The starting design is a 67-residue helical minibinder that rests mainly on surface loops of its target, a bacterial pyrrolidone-carboxylate peptidase. All structures and binding outcomes here come from prediction rather than experiment.

Target: MKTVLLTGFEPFGGETVNPSWEAARQLDGETIAGARVHARLLPCEFGAALDELYRQLDALRPDVAIAVGQAGGRPDIAVERVAINVDDARFPDNAGRQPIDEPVVANGPAAYFATLPIKAIVAGLRERGLPATVSQSAGTFVCNHVMYGLLHRGGPRAGFIHLPFLPEQAIRHPGAFSLKLDDCVAALRLAVELSLTRGKDEKREGGTIH

Starting binder: FEFVRELLGSPALTDEQLIEIAHIIVEEYEEAAEAGGEEGEEDFQRAKAIAYNALRDRGQLKAYLNR

Here is the predicted structure of the unmutated complex.
Amino acid sequence: MKTVLLTGFEPFGGETVNPSWEAARQLDGETIAGARVHARLLPCEFGAALDELYRQLDALRPDVAIAVGQAGGRPDIAVERVAINVDDARFPDNAGRQPIDEPVVANGPAAYFATLPIKAIVAGLRERGLPATVSQSAGTFVCNHVMYGLLHRGGPRAGFIHLPFLPEQAIRHPGAFSLKLDDCVAALRLAVELSLTRGKDEKREGGTIH
Amino acid sequence: FEFVRELLGSPALTDEQLIEIAHIIVEEYEEAAEAGGEEGEEDFQRAKAIAYNALRDRGQLKAYLNR
């Protein structure tokens, strides 16, 4: 039986919940497309997040690993194309660390591409009425840090998905787009299913000019 | 953006008109973002949020995304 690692983050930045963990934990122990899903919580901390991720990768040796994070203020689900070898934090993480222009991995390559079928995932989400895009930057905070380290370590088919605010978060952010928790869970379920069943990504337009 | 919100929220629009106008508005902001750097990108994301909220409120977001 194949296994899937699905990670979410602790709340950060003054939020009391994180859609990534709230959605991921609902899939823990489910069987999707013949694979068992294991959901794990990562600290929102440079370094410590990768230590915990690597412990889980070593223990589970999953066939697919999807890390999930919050991108508050986005009007969609963002399926990340690329992680870059830069930690550059605009504010401190949950442990008070704020790296500036530091590599995620010393002497590592500049970038890694996700190996998930990112265009198929975006297309499938949109077909189901969930706004989604291929994102060309996962930022330079703990989310990108985790995505880079995940891909650098290698092993599973892997990538990163950012979720928008939950409705209860959007109350404190007027005008923000939000998705109900059930929709976030359905999105992750589809991403897991497609990552297990699509050997080849779709060929369709998904780039940006800037 | 108050103009965009008022336009897309108009009860005078049919569902088809809402979808068509939302596409026009989002595309115009996308084109401006392609020319305009970070501020253009922020405006594009905000325009999308306004459009998606209006479309969802009338049950048209799925139709919009598949068109």
């Amino acid at each position: 039986m194949k296994t899937v690692l699905l990670t979410g983050f602790e709340p950060f930045g003054g939020e009391t919940v994180n859609p990534s963990w709230e959605a991921a934990r609902q899939l823990d122990g489910e069987t999707i497309a013949g694979a068992r899903v294991h959901a794990r919580l990562l600290p929102c901390e440079f370094g410590a997040a990768l230590d915990e991720l690597y412990r889980q990768l070593d223990a589970l040796r999953p066939d697919v690993a999807i890390a999930v994070g919050q991108a508050g203020g986005r009007p969609d689900i963002a399926v990340e194309r690329v992680a870059i070898n830069v930690d550059d934090a605009r504010f401190p993480d949950n442990a008070g660390r704020q790296p500036i222009d530091e590599p995620v991995v010393a002497n590592g390559p500049a970038a890694y591409f996700a190996t998930l079928p990112i265009k198929a995932i975006v297309a499938g989400l949109r077909e189901r009425g969930l706004p989604a895009t291929v994102s060309q930057s996962a930022g330079t905070f703990v989310c990108n840090h985790v995505m880079y380290g995940l891909l650098h370590r290698g092993g599973p088919r892997a990538g990163f998905i950012h979720l928008p605010f939950l409705p209860e978060q959007a109350i404190r952010h007027p005008g923000a787009f939000s998705l109900k928790l059930d929709d976030c869970v359905a999105a992750l379920r589809l991403a897991v299913e497609l990552s297990l069943t699509r050997g080849k990504d779709e060929k369709r337009e998904g780039g940006t000019i800037h | 953006f108050e103009f965009v919100r008022e336009l897309l929220g108009s009860p005078a629009l049919t569902d088809e008109q809402l979808i068509e106008i939302a596409h026009i508005i989002v595309e115009e902001y996308e084109e401006a973002a392609e020319a305009g750097g970070e501020e253009g990108e922020e405006d594009f994301q905000r325009a999308k949020a306004i459009a998606y909220n209006a479309l969802r409120d009338r049950g048209q977001l799925k139709a919009y995304l598949n068109r």

The binder's third helix lies against target Pro75, Asp76 and Phe177, its fourth covers target Arg126 to Pro131, and its second reaches target Ile209 and His210. Each trial makes substitutions in the reference, the best binder so far.

Q: What do Ile21Gln and Arg46Gln do?

A: They are predicted to strengthen binding greatly, and this design becomes the reference. Neither position, in the second and third helices respectively, steadily touches the target before or after. Elsewhere, binder Tyr52 gains a hydrogen bond to target Asp76 and binder Asn53 gains one to the target's Gly175 backbone, while binder Asn66 loses one to target Glu127. The benefit is presumably indirect, and neither substitution can be credited alone.

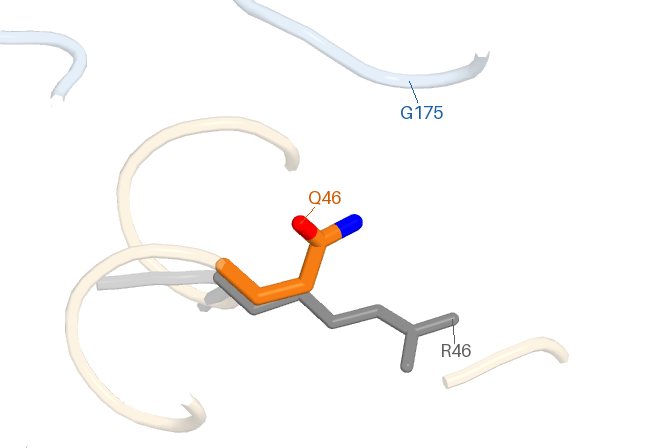
Arg46Gln is shown with the old side chain gray, the new one orange and target Gly175 blue. Dashes in these pictures mark polar contacts in a single prediction; the description keeps to bonds found in a majority of the models.

Q: What about Ala49Leu and Asn53Asp in the third helix?

A: This variant is far less likely to bind, by the model, and has no reliable placement. Binder Ala49 only grazes target Pro75, Gly175 and Phe177, yet branched leucine may not fit there. Aspartate also lacks the amide with which binder Asn53 can donate a hydrogen bond to target Gly175.

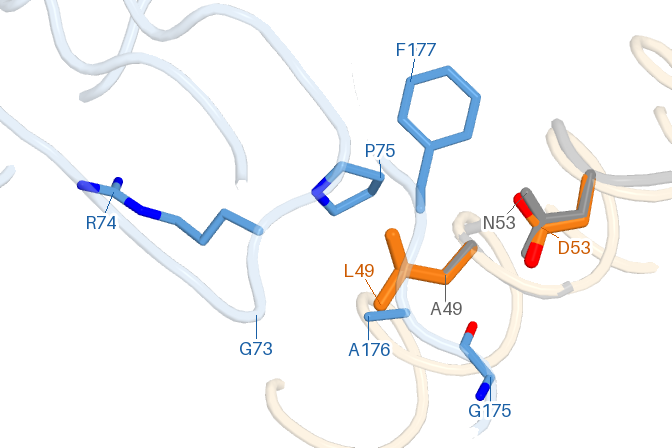
Ala49Leu and Asn53Asp are overlaid on the earlier pose near target Pro75, Gly175 and Phe177.

Q: How do Glu34Leu and Tyr52Lys fare?

A: They are predicted to impair binding severely, leaving the pose uncertain. Binder Glu34, in the second helix, meets target Ile209 and His210. Binder Tyr52 nestles among target Pro75, Pro131 and Phe177 while bonding to Asp76. Lysine could pair with that aspartate, but probably cannot replace an aromatic ring among those nonpolar neighbours.

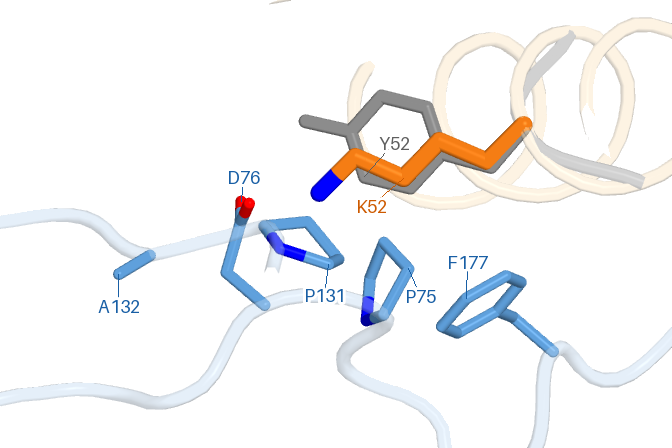
Tyr52Lys is overlaid on the earlier pose near target Pro75, Asp76, Pro131 and Phe177.

Q: What follows from Glu20Asp and Ile24Glu in the second helix?

A: The pair is predicted to improve binding and is carried forward. One substitution shortens an acid, and the other trades a hydrophobic side chain for a charged one. Neither position holds a target contact, so contacts do not explain the gain.

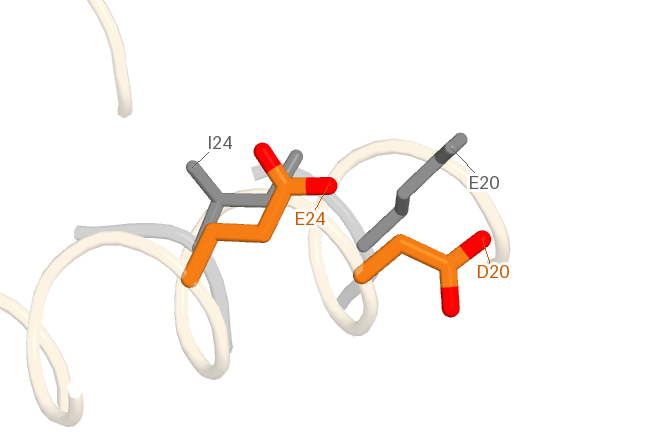
Glu20Asp and Ile24Glu appear with no target residue nearby.

Q: Suppose we combine Lys48Gln, Tyr52His, Leu65Tyr and Asn66Asp?

A: Binding is predicted to weaken sharply, and no dependable pose emerges. Glutamine cannot keep binder Lys48's salt bridge to target Asp76, and histidine lacks tyrosine's reach. In the fourth helix, tyrosine may crowd binder Leu65's seat against target Arg126, Gly129, Leu130 and Pro131, while aspartate may forfeit binder Asn66's bond to the Arg126 backbone. Any of these could contribute.

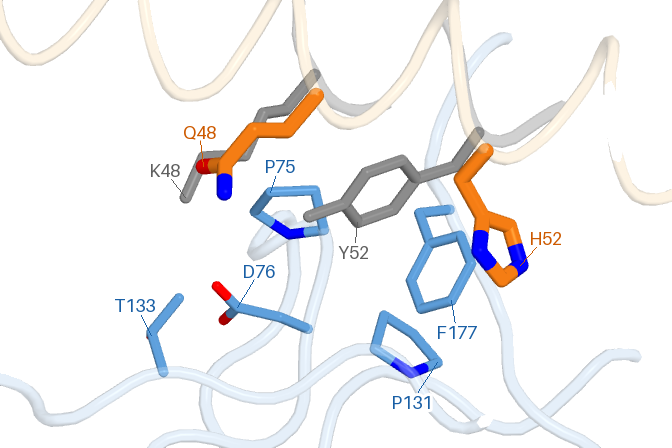
Tyr52His and Lys48Gln are shown with target Pro75, Asp76, Pro131 and Phe177.

Q: What comes of Gln21Glu and Glu27Asp?

A: Predicted binding is about the same, so the reference stays. These second-helix substitutions add one acid and shorten another, with no lasting target contact in either design.

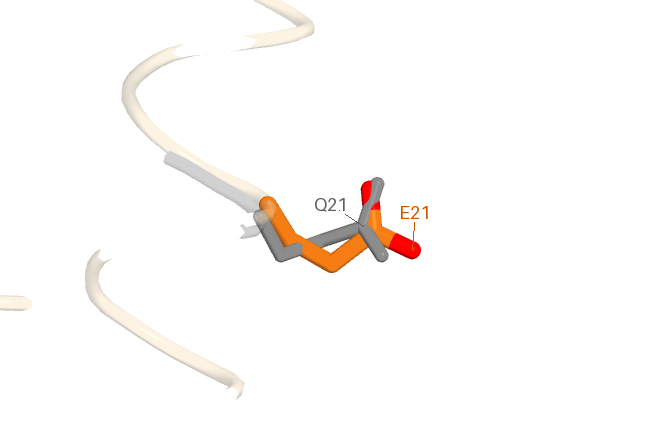
Gln21Glu appears with no target residue in range.

Q: And Tyr29Phe with Gln45Asn?

A: The model finds binding about equally likely, and neither is kept. Binder position 29 loses a hydroxyl that has no steady target partner. At third-helix position 45, the shorter amide still lies against target Pro75 and also meets Arg74, without evident benefit.

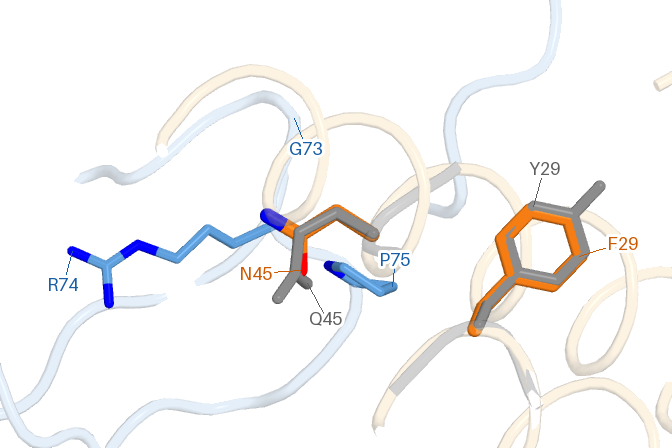
Gln45Asn and Tyr29Phe are shown with target Gly73, Arg74 and Pro75.

Q: What happens with Phe1Met, Phe3His, Ile25Val and Gly40Ala?

A: Together they are predicted to boost binding, and all four enter the reference. Scattered from the N-terminus to the third helix, none makes steady target contact before or after. Alanine may stabilize that helix better than glycine, but this trial cannot isolate the cause.

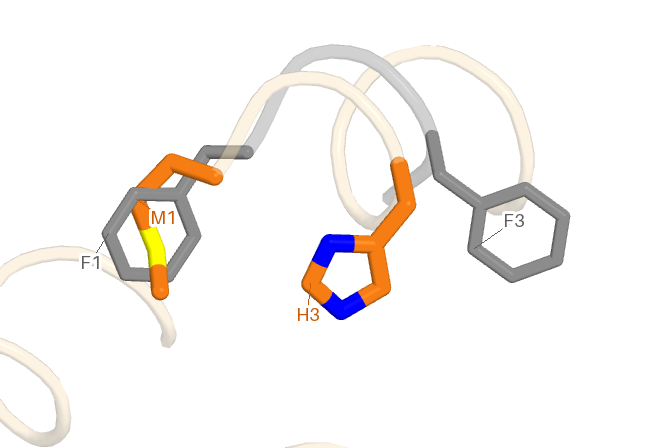
Phe1Met and Phe3His appear with no target residue nearby.

Q: Where do Glu34Thr and Lys62Met lead?

A: They are predicted to diminish binding and are dropped. Threonine still touches target Ile209 and His210, but loses glutamate's contact with Thr208 and hydrogen bond to the Ile209 backbone. Methionine, in the fourth helix, keeps lysine's contacts with target Arg128 and Gly129 but lacks its charge. Either change might be responsible.

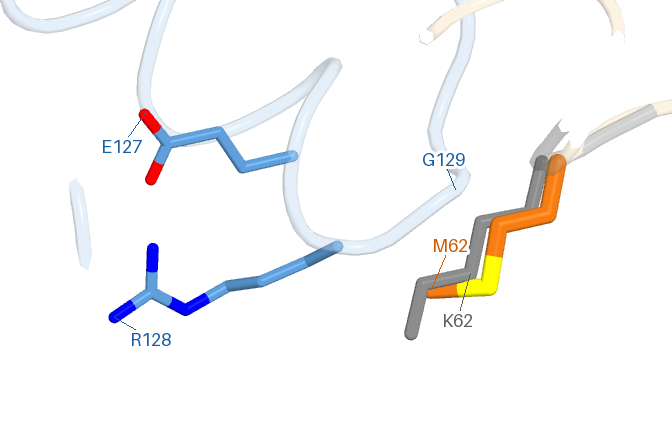
Lys62Met is shown with target Glu127, Arg128 and Gly129.

Q: What about Glu42Arg and Asp57Ala?

A: Predicted binding holds level, and the reference stands. The third helix becomes more positive at positions that do not steadily engage the target. Binder Asn53 loses a hydrogen bond to the target's Ala176 backbone, apparently at little cost.

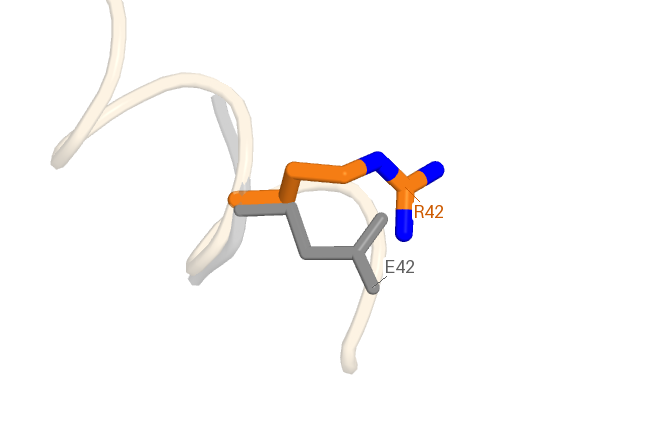
Glu42Arg appears with no target residue in range.

Q: How do Glu34Ile and Ala49Asn compare?

A: They leave predicted binding essentially unchanged and are not adopted. Isoleucine lets go of the target's C-terminal tail. Asparagine keeps alanine's contact with target Pro75 and hydrogen-bonds to the backbone of target Gly73 and Phe177, although binder Gln45 and Asn53 give up contacts. Gains and losses may cancel.

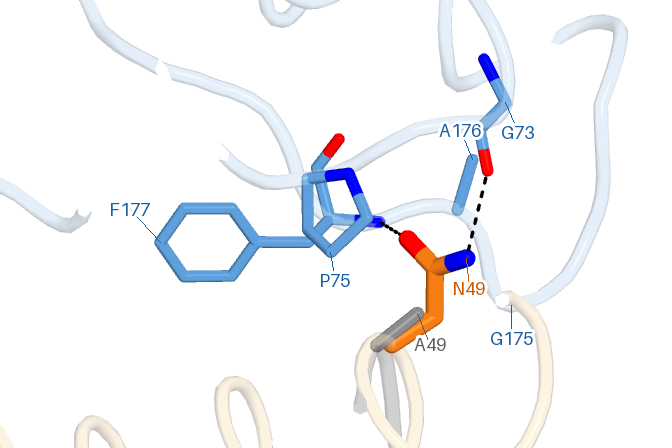
Ala49Asn is shown with target Gly73, Pro75 and Phe177.

Q: What do Glu34Gln and Gln45Tyr bring?

A: By the model, binding is about as likely as before, so the reference remains. Glutamine preserves the bond to the target's Ile209 backbone, suggesting that it needs no charge. Tyrosine meets target Arg74 and Pro75 just as binder Gln45 does, while binder Ala49 and Asn53 lose some contacts.

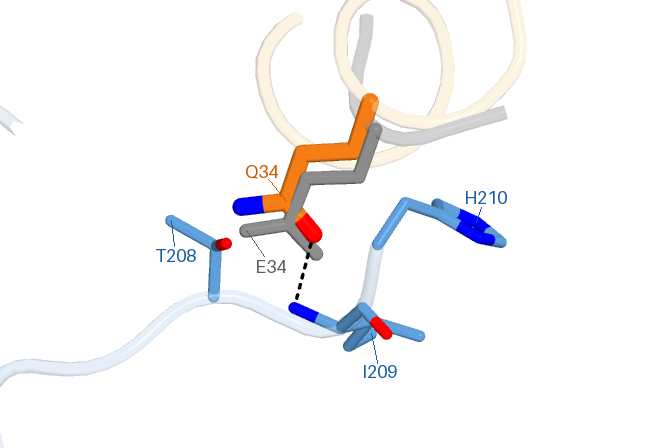
Glu34Gln is shown with target Thr208, Ile209 and His210.

Q: Suppose Ala49Leu comes with Lys62Gly?

A: The pair is predicted to weaken binding greatly, with no trustworthy pose. Beside target Pro75, leucine cannot make the hydrogen bonds that may let asparagine fit. Glycine removes the side chain lying against target Arg128 and Gly129 and may loosen the fourth helix, so blame remains uncertain.

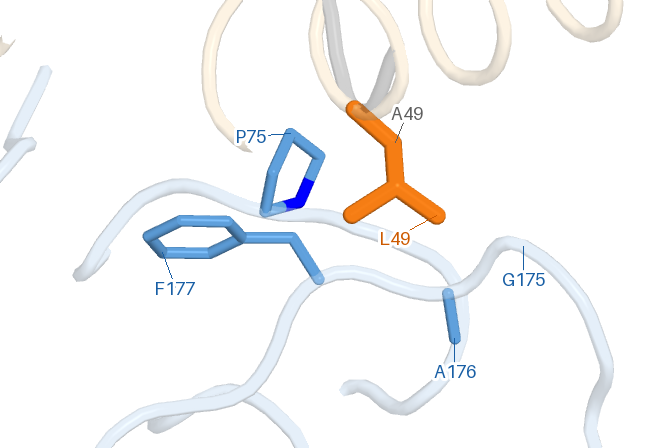
Ala49Leu is overlaid on the earlier pose near target Pro75, Gly175, Ala176 and Phe177.

Q: What of Tyr52Val and Asn53Trp?

A: The model makes binding much less likely and cannot settle on a placement. Valine is probably too short to span target Pro75, Pro131 and Phe177, and it has no hydroxyl for Asp76. Tryptophan puts a bulky ring where a small amide bonds to the backbone of target Gly175 and Ala176.

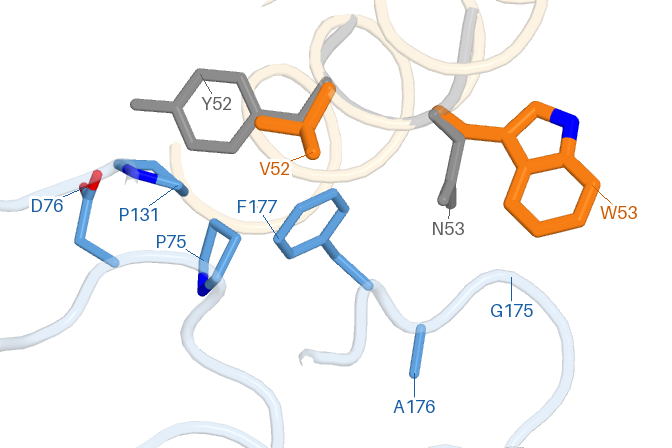
Tyr52Val and Asn53Trp are overlaid on the earlier pose near target Pro75, Asp76, Gly175 and Phe177.

Q: How do Glu38Ser, Lys48Met, Ala49Gln and Leu65Val fare together?

A: They are predicted to diminish binding steeply, and the pose is unresolved. The first two remove the charges behind salt bridges to target Arg90 and Asp76, respectively. Glutamine may crowd target Pro75, and valine may fall short of leucine's reach toward target Leu130 and Pro131.

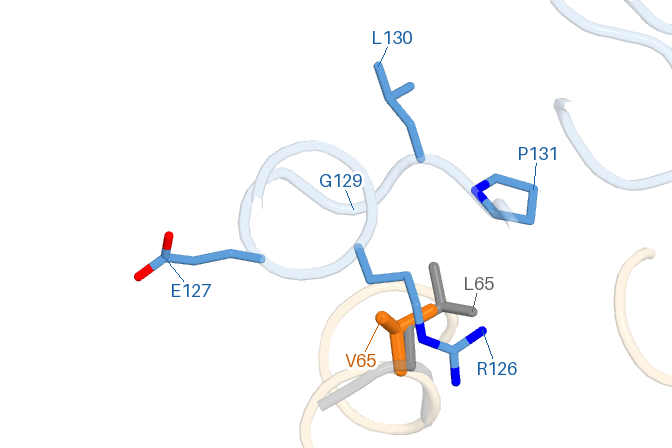
Leu65Val is overlaid on the earlier pose near target Arg126, Gly129, Leu130 and Pro131.

Q: And Glu34Tyr, Ala35Tyr, Gln45Phe and Tyr52Val?

A: This set is predicted to impair binding heavily. Binder Tyr34 retains only target His210, Tyr35 loses alanine's faint touch on that residue, and Phe45 keeps target Arg74 and Pro75. Binder Val52 holds only target Phe177, and binder Asn53 loses its bonds to the target backbone. That eroded central patch plausibly outweighs a new contact between binder Glu30 and target Ile209.

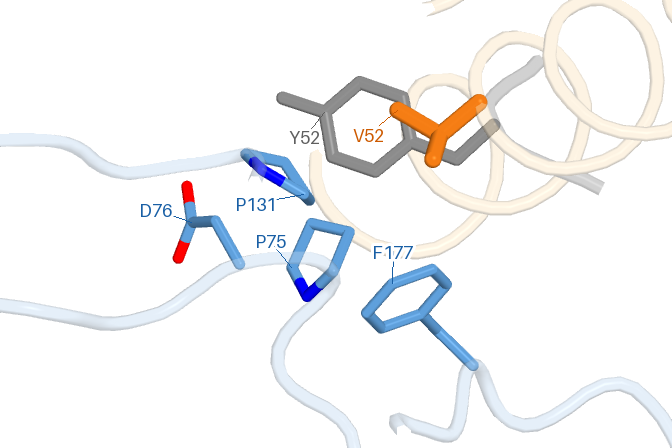
Tyr52Val is shown with target Pro75, Asp76, Pro131 and Phe177.

Q: What results from Arg56Lys and Leu65Gln?

A: Binding becomes far less likely, by the model, with no convincing pose. Binder Arg56, in the third helix, leans on target Phe177 and bonds to the Ser178 backbone, which lysine may not manage without arginine's flat guanidinium group. Glutamine brings a polar amide into leucine's largely nonpolar seat.

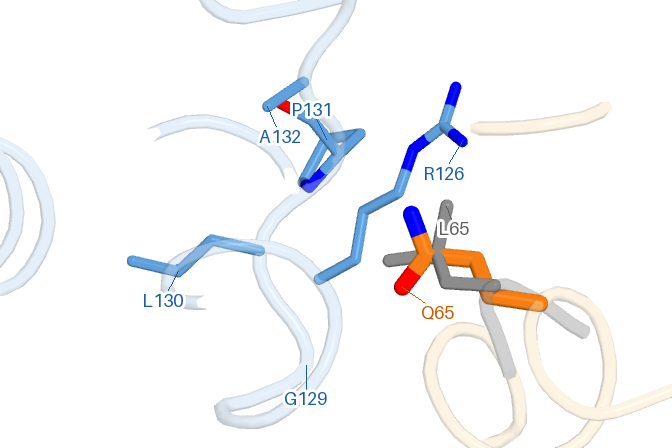
Leu65Gln is shown with target Arg126, Gly129, Leu130 and Pro131.

Q: What happens with Glu34Gln and Leu65Glu?

A: They are predicted to weaken binding drastically, leaving the placement in doubt. Because Glu34Gln is tolerated alongside Gln45Tyr, suspicion falls on Leu65Glu, which would press a charge against target Leu130 and Pro131.

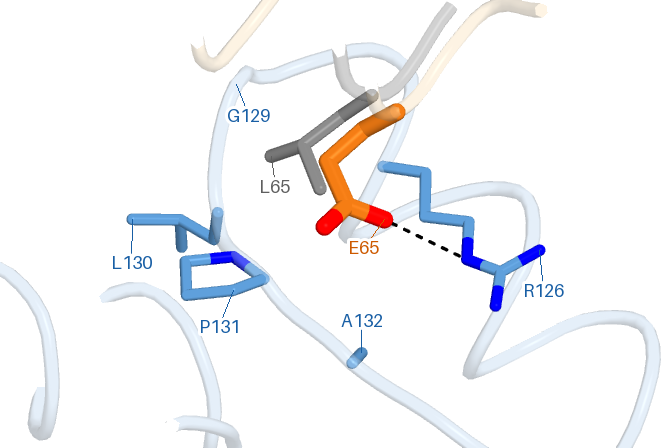
Leu65Glu is shown with target Arg126, Gly129, Leu130 and Pro131.

The best design overall comes from the eighth trial and carries Phe1Met, Phe3His, Glu20Asp, Ile21Gln, Ile24Glu, Ile25Val, Gly40Ala and Arg46Gln. By the model, it is far more likely to bind than the starting design, and its interface is confidently placed.

Final binder: MEHVRELLGSPALTDEQLIDQAHEVVEEYEEAAEAGGEEAEEDFQQAKAIAYNALRDRGQLKAYLNR

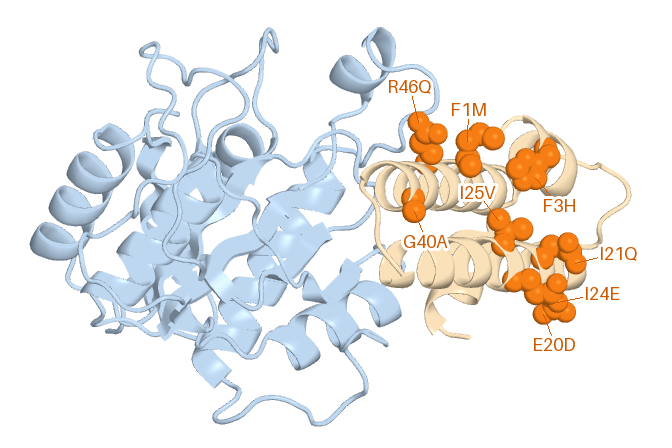
The final complex shows the target in pale blue and the binder in pale orange, with side chains that differ from the start as orange spheres.

What does this target want? The predictions favor tyrosine at binder position 52, among target Pro75, Pro131 and Phe177, with nonpolar Leu61 and Leu65 against target Pro131. Around that core, they favor keeping binder Asn53, Arg56 and Asn66 as hydrogen-bond donors to the target backbone, and binder Lys48 and Glu38 opposite target Asp76 and Arg90. Binder positions 34 and 45 accept more variety, and position 49 accommodates alanine or asparagine.

The predictions argue against replacing binder Tyr52 or Leu65, and more tentatively against losing Lys62 or placing leucine or glutamine at 49, although no substitution is tested alone. Every predicted gain comes from keeping the interface residues and changing positions outside steady contact with the target.